Biochemist: Let's begin with the surface the binder covers. The target is an HTH bat-type domain-containing protein from Archaea, and the sequence here may be only one domain of it. The binder lies mostly across neighboring beta strands, where greasy side chains alternate with charged ones, and it also reaches nearby loops and a helix. These are the two starting chains.
Target: MHEVDGTTMRSATLLLRIPGNWIGELSAKCNASVRVLKCVPSNHTTGRSLLRIELPDNMAGHLLADQIKELGPDCHIDLTTIGPGKHVASVTNNACLICNALNEANCFLDSATSQPDGRVNWCVIAPRTNNISALVDRLKELGCEVEITSLRDQEDDGPLTFHQEKVLRTAYDMGYYDIPRTINLGDLSDKLGIARSTLNVILRRAEKRLVGQHIGRP
Starting binder, 67 residues: RRELIEELQARLARLDDGELRRRNPAEDYDPAAVRRFARAALEIARQSASERQRREILELVDEIISA

Co-folded model of the target and the binder:
Amino acid sequence: MHEVDGTTMRSATLLLRIPGNWIGELSAKCNASVRVLKCVPSNHTTGRSLLRIELPDNMAGHLLADQIKELGPDCHIDLTTIGPGKHVASVTNNACLICNALNEANCFLDSATSQPDGRVNWCVIAPRTNNISALVDRLKELGCEVEITSLRDQEDDGPLTFHQEKVLRTAYDMGYYDIPRTINLGDLSDKLGIARSTLNVILRRAEKRLVGQHIGRP
Amino acid sequence: RRELIEELQARLARLDDGELRRRNPAEDYDPAAVRRFARAALEIARQSASERQRREILELVDEIISA
Repeated sequence: MHEVDGTTMRSATLLLRIPGNWIGELSAKCNASVRVLKCVPSNHTTGRSLLRIELPDNMAGHLLADQIKELGPDCHIDLTTIGPGKHVASVTNNACLICNALNEANCFLDSATSQPDGRVNWCVIAPRTNNISALVDRLKELGCEVEITSLRDQEDDGPLTFHQEKVLRTAYDMGYYDIPRTINLGDLSDKLGIARSTLNVILRRAEKRLVGQHIGRP
Repeated sequence: RRELIEELQARLARLDDGELRRRNPAEDYDPAAVRRFARAALEIARQSASERQRREILELVDEIISA
């Protein structure tokens, strides 16, 4: 039983195999890691993407370009080397059926990363779970193999709850985090009208969420 | 965010091709292509609604021009 929170976006991770997708094929062929930093759909006719491509063997840019050309992608790719084994690309597509599927389902592609087996891992954000279900159905109609690997609530990139944020802001403004500290926990708890032990738990939880967000941990 | 984008744009404009090449010693390095990508990336970051995407793009551009 799941209650839908109408004020909280949903986040899903999808593992896809997209037929004829040059990104997945490149990853499998060259042991490349391809990350889609942004996909900007235009009208129904064009789309634009920024990619980061990393290879473990420091492959030269012209060799990587040859490998991509061999795959025959139906898009314009402006590939640029930025360091040993590190490349970036600006990609322009004339038709983006996959981007259209995202748009039709009211889903936002937050990130995509290729897998060594030729599949692509998508992080998708949507208002409701049924938007993600509709996306999956549409992708299957387009011939993709699709697996949902996680589904969770996505509070935005500042994950503090309203209560945690109020308490943390007050603590910060009153000098709890100053060096040396200008208010102690006891005085802060009296000011907030919260038991000392409760305040400590609230601050600890807020700190954990911010630290986890910063270091990329849940 | 807009301020960081404008700062990176200004830094990119000040760097000459020799300085860009010294910062990125890859065999096939092309300063003009790097500038083209960085400009496109900054334009897209300006338009992005996702803070995570914007931050990731800006970090990449900073890596390119600061390495």

Structural biologist: On the target, the greasy part includes Leu37, Val40, Leu50 and Val88. Around it sit basic residues such as Arg35, Lys38, Arg52 and Lys86, with acidic Asp110 at one edge and the Gly61-His62 loop at another. The binder meets this surface with its third and fourth helices and the loops before each. Everything we discuss, structures and outcomes alike, is computed; no binding has been measured.

Biochemist: The first candidate joins two swaps, Val34Ile in helix 3 and Ile57Arg in helix 4. What do the old residues do?

Structural biologist: Binder Val34 rests against target Thr80, and binder Ile57 against target Leu50. The pair is predicted to be severely harmful, so the starting binder remains the working design. The model gives no reliable placement for the changed complex, so new contacts can't be read. A likely reason is that Arg57 brings charge to a greasy spot, but the two swaps are not separated.

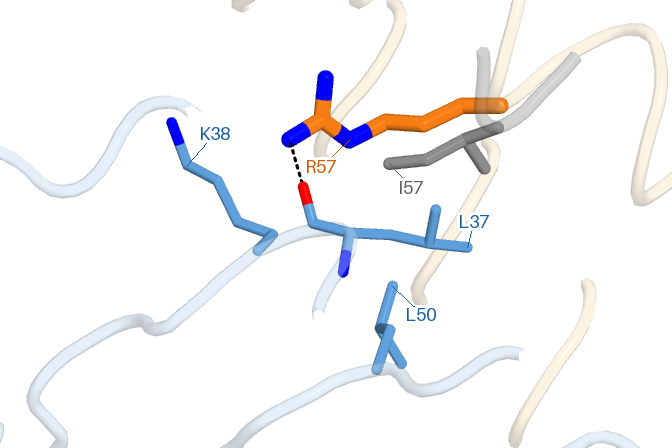
Ile57Arg near target Leu37, Lys38 and Leu50, with the old side chain in gray, the new one in orange and the target's residues in blue. These views use one predicted model apiece and draw its polar contacts as dashes; the description keeps to bonds found in a majority of the models.

Biochemist: Next is Ala26Val, in the loop before helix 3. What does the alanine touch?

Structural biologist: It sits against target Gly83. The swap is predicted to be helpful, and Val26 enters the working design. Valine keeps the Gly83 contact and adds target Pro84, probably because its larger nonpolar side chain covers more of that surface. Binder Ser50 and Gln53 lose their contacts with target Phe108, so the gain is not free of cost.

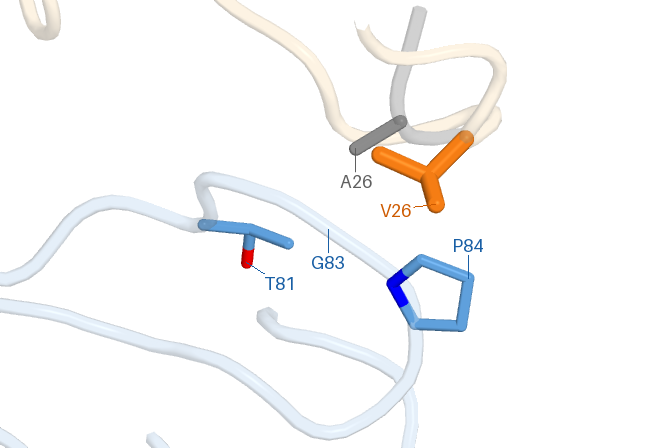
Ala26Val beside target Thr81, Gly83 and Pro84.

Biochemist: In the same loop, Tyr29Phe removes only a hydroxyl. Was that hydroxyl doing anything?

Structural biologist: The tyrosine makes only slight contact with target Thr81 and Ile82, and no hydrogen bond is seen. The swap is predicted to be harmless, with no real change, and the working design stays as it is. Phe29 still grazes Thr81. The hydroxyl seems to matter little here, and the ring is kept.

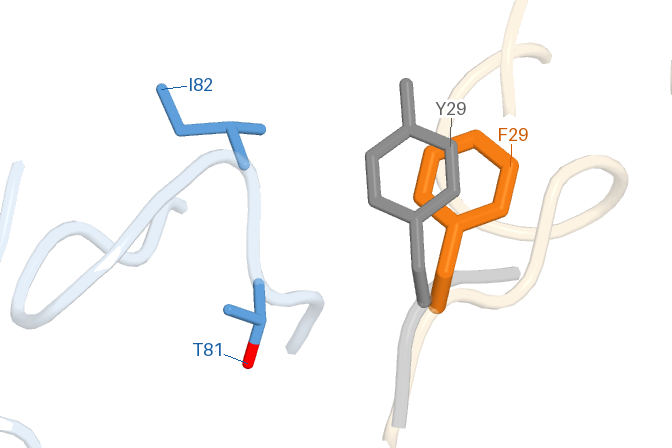
Tyr29Phe near target Thr81 and Ile82.

Biochemist: One residue along, Asp30Asn trades a charge for a neutral amide. What is near it?

Structural biologist: Only target Thr80, and the contact is slight. The swap is expected neither to help nor to hurt, so Asp30 stays. Asn30 grazes the same threonine. With no charged partner in contact, losing the negative charge plausibly costs little.

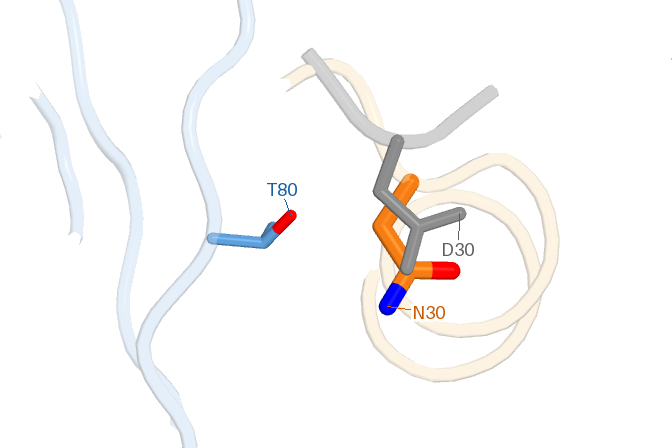
Asp30Asn near target Thr80.

Biochemist: Now a double candidate: Asp28Tyr in that loop, with Gln53Gly in helix 4. What do those two hold?

Structural biologist: Binder Asp28 hydrogen-bonds to the backbone of target Gly61 and His62, and to the His62 side chain. Binder Gln53 hydrogen-bonds to target Lys38 and to the backbone of Leu109 and Asp110, and also rests against Asp110. Together the swaps are predicted to be damaging, and the working design is unchanged. Tyr28 keeps only packing against His62, while Gly53 has no lasting contact. Lost hydrogen bonds are the likely reason, though this pair can't say which position matters more.

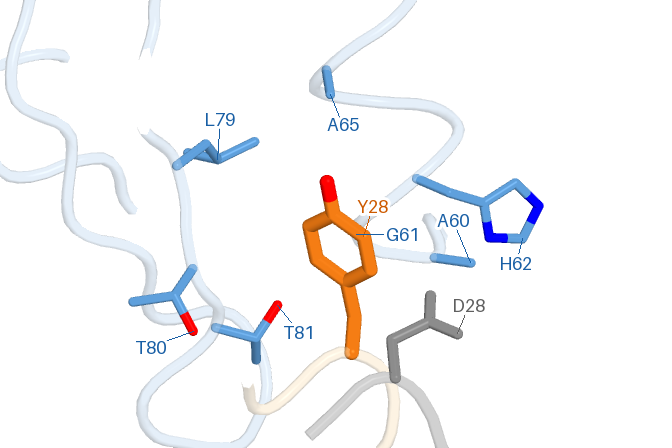
Asp28Tyr among target Ala60, Gly61, His62, Ala65, Leu79, Thr80 and Thr81.

Biochemist: Ala49Asp puts a charge in the loop before helix 4. What does the alanine meet?

Structural biologist: Target Phe162. The swap is predicted to be tolerated, at about the level of the working design, which keeps Ala49. Asp49 has no lasting target contact, and binder Gln53 no longer packs against target Asp110. The small alanine contact may simply contribute little.

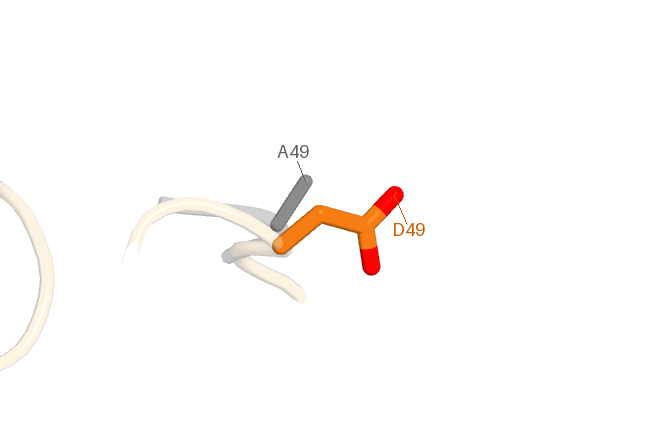
Ala49Asp, with the old binder laid onto the new pose and no target residue close enough to be drawn.

Biochemist: What about Glu56Phe, in the middle of helix 4?

Structural biologist: Binder Glu56 forms a salt bridge with target Arg35 and lies against Arg35 and Leu37. Replacing it is expected to hurt, so the glutamate stays. Phe56 still packs against both residues, but it can't pair with the arginine's charge. That lost salt bridge is the likeliest reason, although binder Ile44 and Gln53 also lose contacts with target Lys38.

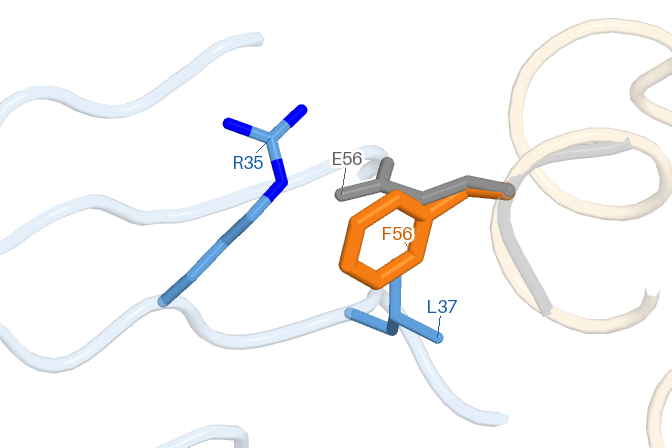
Glu56Phe near target Arg35 and Leu37, with the old binder laid onto the new pose.

Biochemist: Two swaps where helix 3 ends: Gln47Lys, and Ser48Ala in the loop that follows. Do the old residues matter?

Structural biologist: Binder Gln47 has no steady target contact, and Ser48 only grazes target Lys38. The pair is predicted to be harmless, leaving the working design where it was. Neither new residue makes a lasting contact. Binder Asp28 loses its hydrogen bond to the His62 side chain, yet the prediction barely moves. With so little contact at the start, there is probably little to lose.

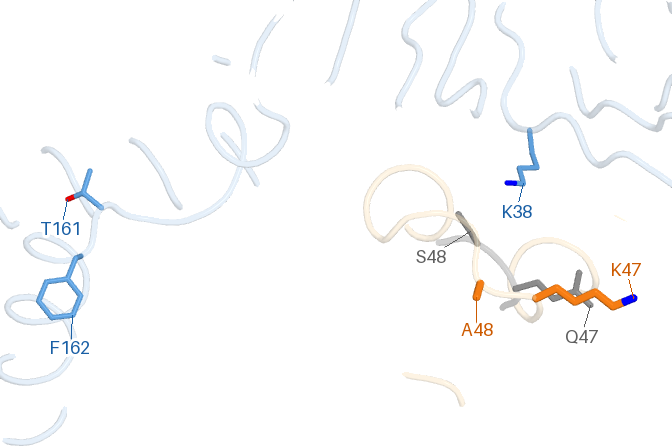
Gln47Lys and Ser48Ala near target Lys38, Thr161 and Phe162.

Biochemist: Position 49 comes up again, as Ala49Lys, joined by Leu60Ile in helix 4. What is the starting point?

Structural biologist: Ala49 touches target Phe162, and binder Leu60 rests against target Val88. This pair is predicted to be harmful, and neither swap is kept. Lys49 finds no steady contact. Ile60 leaves Val88 and packs against target Leu37 and Arg52 instead. The branched isoleucine may fill that space less well, but the result belongs to the pair.

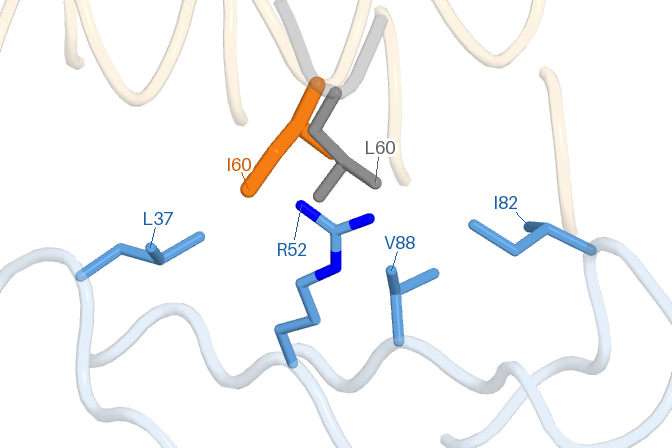
Leu60Ile near target Leu37, Arg52, Ile82 and Val88.

Biochemist: Gln53Val tests position 53 alone. Can a greasy side chain stand in?

Structural biologist: The glutamine has its hydrogen bonds to target Lys38 and to the backbone of Leu109 and Asp110, plus packing on Asp110. Valine in its place is predicted to be damaging, so Gln53 stays. It manages only slight contact with Leu37, Lys38 and Asp110. Valine's side chain can't hydrogen-bond, which is the probable reason.

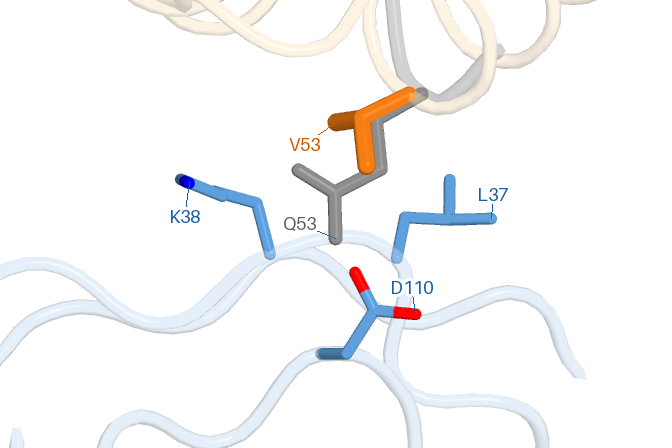
Gln53Val near target Leu37, Lys38 and Asp110, with the old binder laid onto the new pose.

Biochemist: And Ala49Leu, a larger greasy residue facing Phe162?

Structural biologist: The alanine's one contact is that phenylalanine. The swap is predicted to make no real difference, and Ala49 remains. Leu49 doesn't settle on Phe162; it only brushes target Leu160 and Glu165. Extra greasy bulk seems to find no good pocket here.

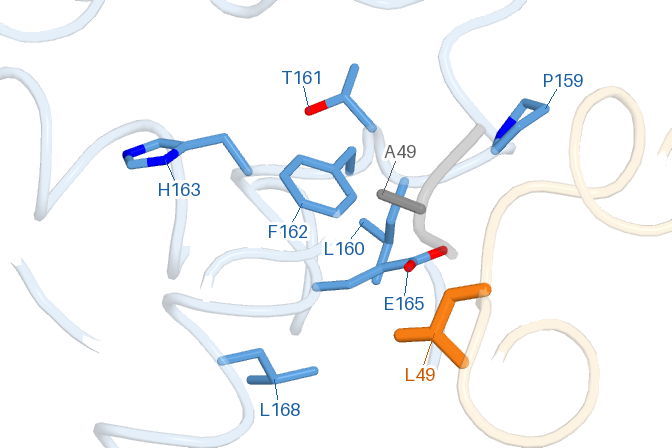
Ala49Leu near target Pro159, Leu160, Thr161, Phe162, His163, Glu165 and Leu168.

Biochemist: Ile44Leu, in helix 3, keeps the size and greasiness and changes only the shape. What does isoleucine contact?

Structural biologist: Target Lys38, Val40 and Leu50. The swap is predicted to be advantageous, and Leu44 joins Val26 in the working design. Leucine packs against Lys38, Arg48 and Leu50, and the whole binder shifts. Binder Ala41 now meets Leu50, and Gln53 gains a hydrogen bond to the backbone of Leu37, but Asp28 loses its hydrogen bonds to His62. With gains and losses mixed, the contacts don't clearly explain the improvement.

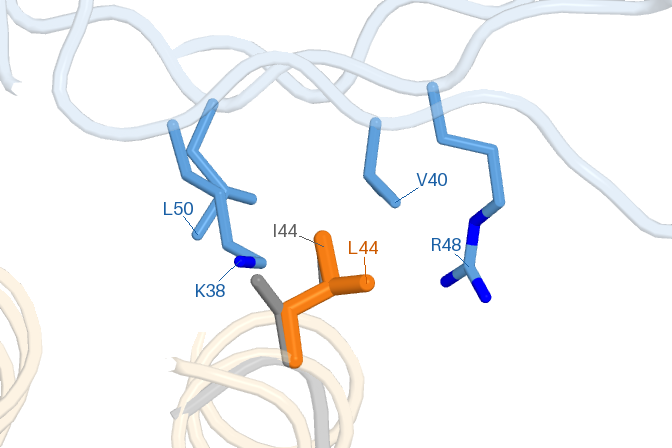
Ile44Leu near target Lys38, Val40, Arg48 and Leu50, with the old binder laid onto the new pose.

Biochemist: Leu60Lys changes position 60 by itself. What happens to the Val88 contact?

Structural biologist: Leu60 rests on Val88 in the working design. The lysine is predicted to be harmful, so Leu60 stays. Lys60 still reaches Val88, but it also lies close to target Arg52, another positive charge. Binder Glu63 loses its salt bridge with that arginine, while binder Glu56 gains one. Like charges meeting beside a greasy patch are the likely problem.

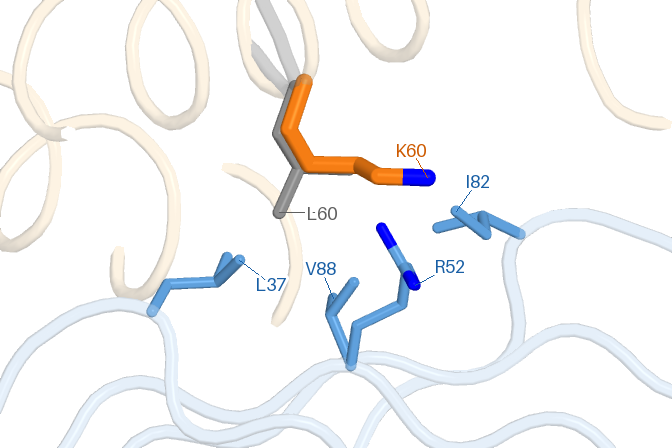
Leu60Lys near target Leu37, Arg52, Ile82 and Val88.

Biochemist: Another pair: Ala40Trp in helix 3 and Ser48Thr in the loop after it. How much do the old residues touch?

Structural biologist: Little. Binder Ala40 grazes target Arg48 and Ser90, and Ser48 grazes Lys38. Together the swaps are expected to help, and both are carried forward. Trp40 packs against Arg48, Leu50 and Ser90, and Thr48 against Lys38. Asp28 regains its hydrogen bonds to His62, while Asn24, Val26 and Ala33 each lose a contact. The large aromatic side chain probably covers more surface, but the credit can't be divided between the two.

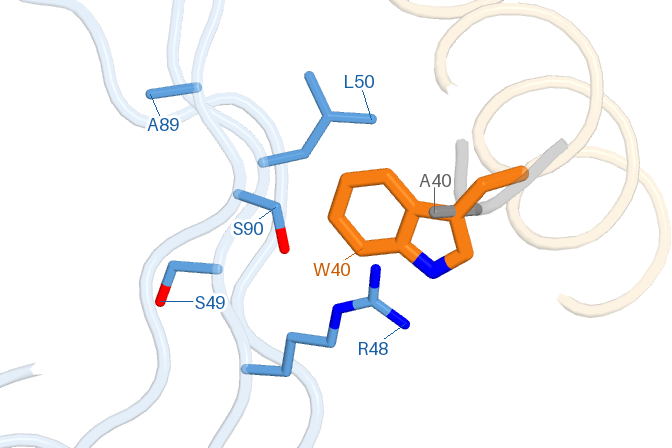
Ala40Trp near target Arg48, Ser49, Leu50, Ala89 and Ser90.

Biochemist: Asp28Ser takes position 28 alone, with a shorter polar residue. Is polarity enough?

Structural biologist: The aspartate hydrogen-bonds to the backbone of target Gly61 and His62 and to the His62 side chain, and packs on both residues. Serine there is predicted to be damaging, so Asp28 stays. Ser28 hydrogen-bonds to Thr81 instead and loses the Gly61-His62 contacts. Its shorter, uncharged side chain is the likely reason.

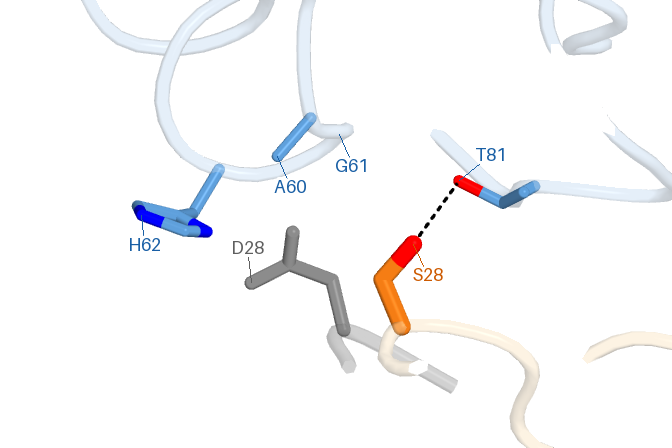
Asp28Ser near target Ala60, Gly61, His62 and Thr81.

Biochemist: Then Ala41Asn in helix 3 with Glu59Arg in helix 4. Glu59 sits near a like charge, doesn't it?

Structural biologist: Yes, target Glu165. Binder Ala41 just grazes Leu50. The pair is predicted to be badly damaging, and the working design is kept. Asn41 packs on Leu50, Arg59 has no lasting contact, and binder Glu63 loses its salt bridge with target Lys86. Polar asparagine may suit Leu50 poorly, but the contacts don't account for so large a drop, and the two swaps aren't separated.

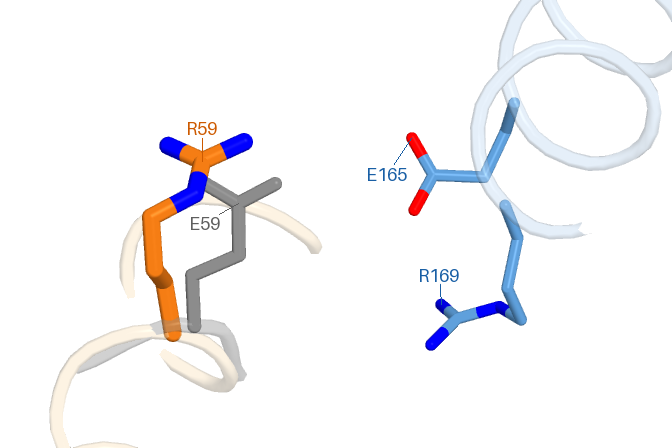
Glu59Arg near target Glu165 and Arg169.

Biochemist: Val26Leu revisits the first loop with a longer side chain. What does the valine hold now?

Structural biologist: Target Pro84. Leucine is predicted to be tolerated, with no clear change, so Val26 remains. Leu26 packs against both Gly83 and Pro84. Both side chains are nonpolar, which plausibly makes them interchangeable here.

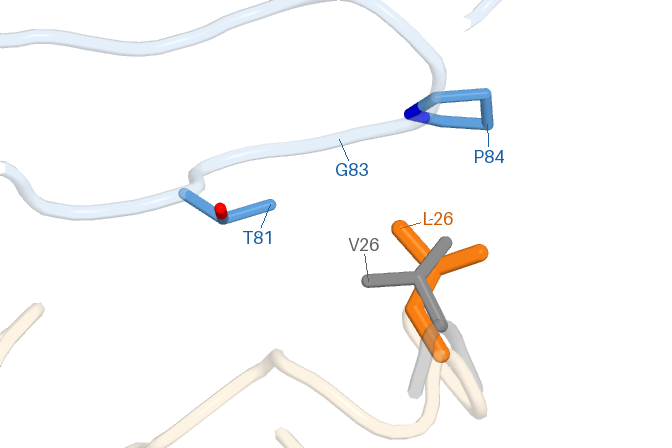
Val26Leu near target Thr81, Gly83 and Pro84.

Biochemist: Arg55Met, in helix 4, removes a positive charge. What would be given up?

Structural biologist: Packing on target Pro159 and a hydrogen bond to the backbone of Leu160. Even so, the swap is predicted to be harmless, and the working design keeps Arg55. Met55 only brushes target Gln164, Ile202 and Arg205. The lost contacts would suggest a cost, and the model doesn't show why none appears.

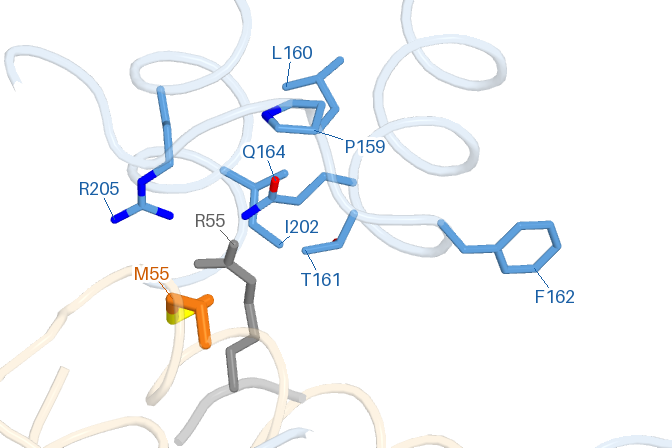
Arg55Met near target Pro159, Leu160, Thr161, Phe162, Gln164, Ile202 and Arg205.

Biochemist: Which design comes out best overall?

Structural biologist: The one carrying Ala26Val, Ile44Leu, Ala40Trp and Ser48Thr. It is predicted to be far better than the starting binder.
Best design: RRELIEELQARLARLDDGELRRRNPVEDYDPAAVRRFARWALELARQTASERQRREILELVDEIISA

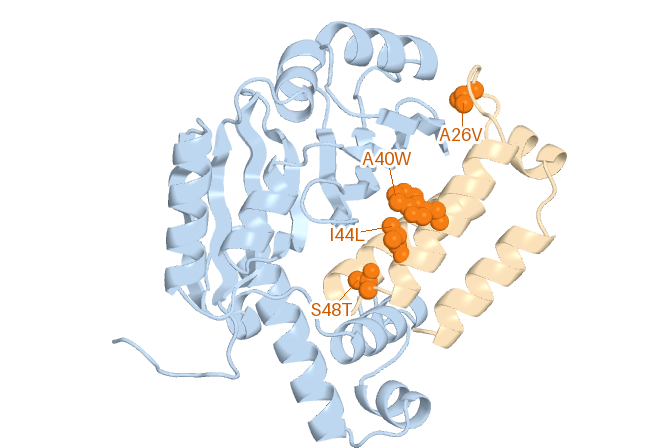
The whole final complex, with the target in pale blue, the binder in pale orange and the side chains that differ from the start as orange spheres.

Biochemist: So what does this target want from a binder?

Structural biologist: The predictions favor greasy side chains over the strands. Leucine suits binder position 44, facing Leu50, and position 60, facing Leu37 and Val88; lysine at 60 is unfavorable. Isoleucine at 57 faces Leu50, and arginine there is suspect, though tested only in a pair. Position 26 favors valine or leucine beside Pro84. Tryptophan at 40 looks promising, with its credit shared with Thr48.

Around that core, specific polar groups matter. Position 28 favors aspartate for the Gly61-His62 loop, position 53 glutamine for the backbone of Leu109 and Asp110, and position 56 glutamate for Arg35. Binder Arg52 and Glu63 form salt bridges with target Asp110 and with target Arg52 and Lys86, but neither was changed directly.

Positions 29, 30 and 55 tolerate the single swaps tried, as does 49 with aspartate or leucine. What to avoid is a positive charge near target Arg52, or giving up the polar contacts at 28, 53 and 56 for mere bulk or greasiness.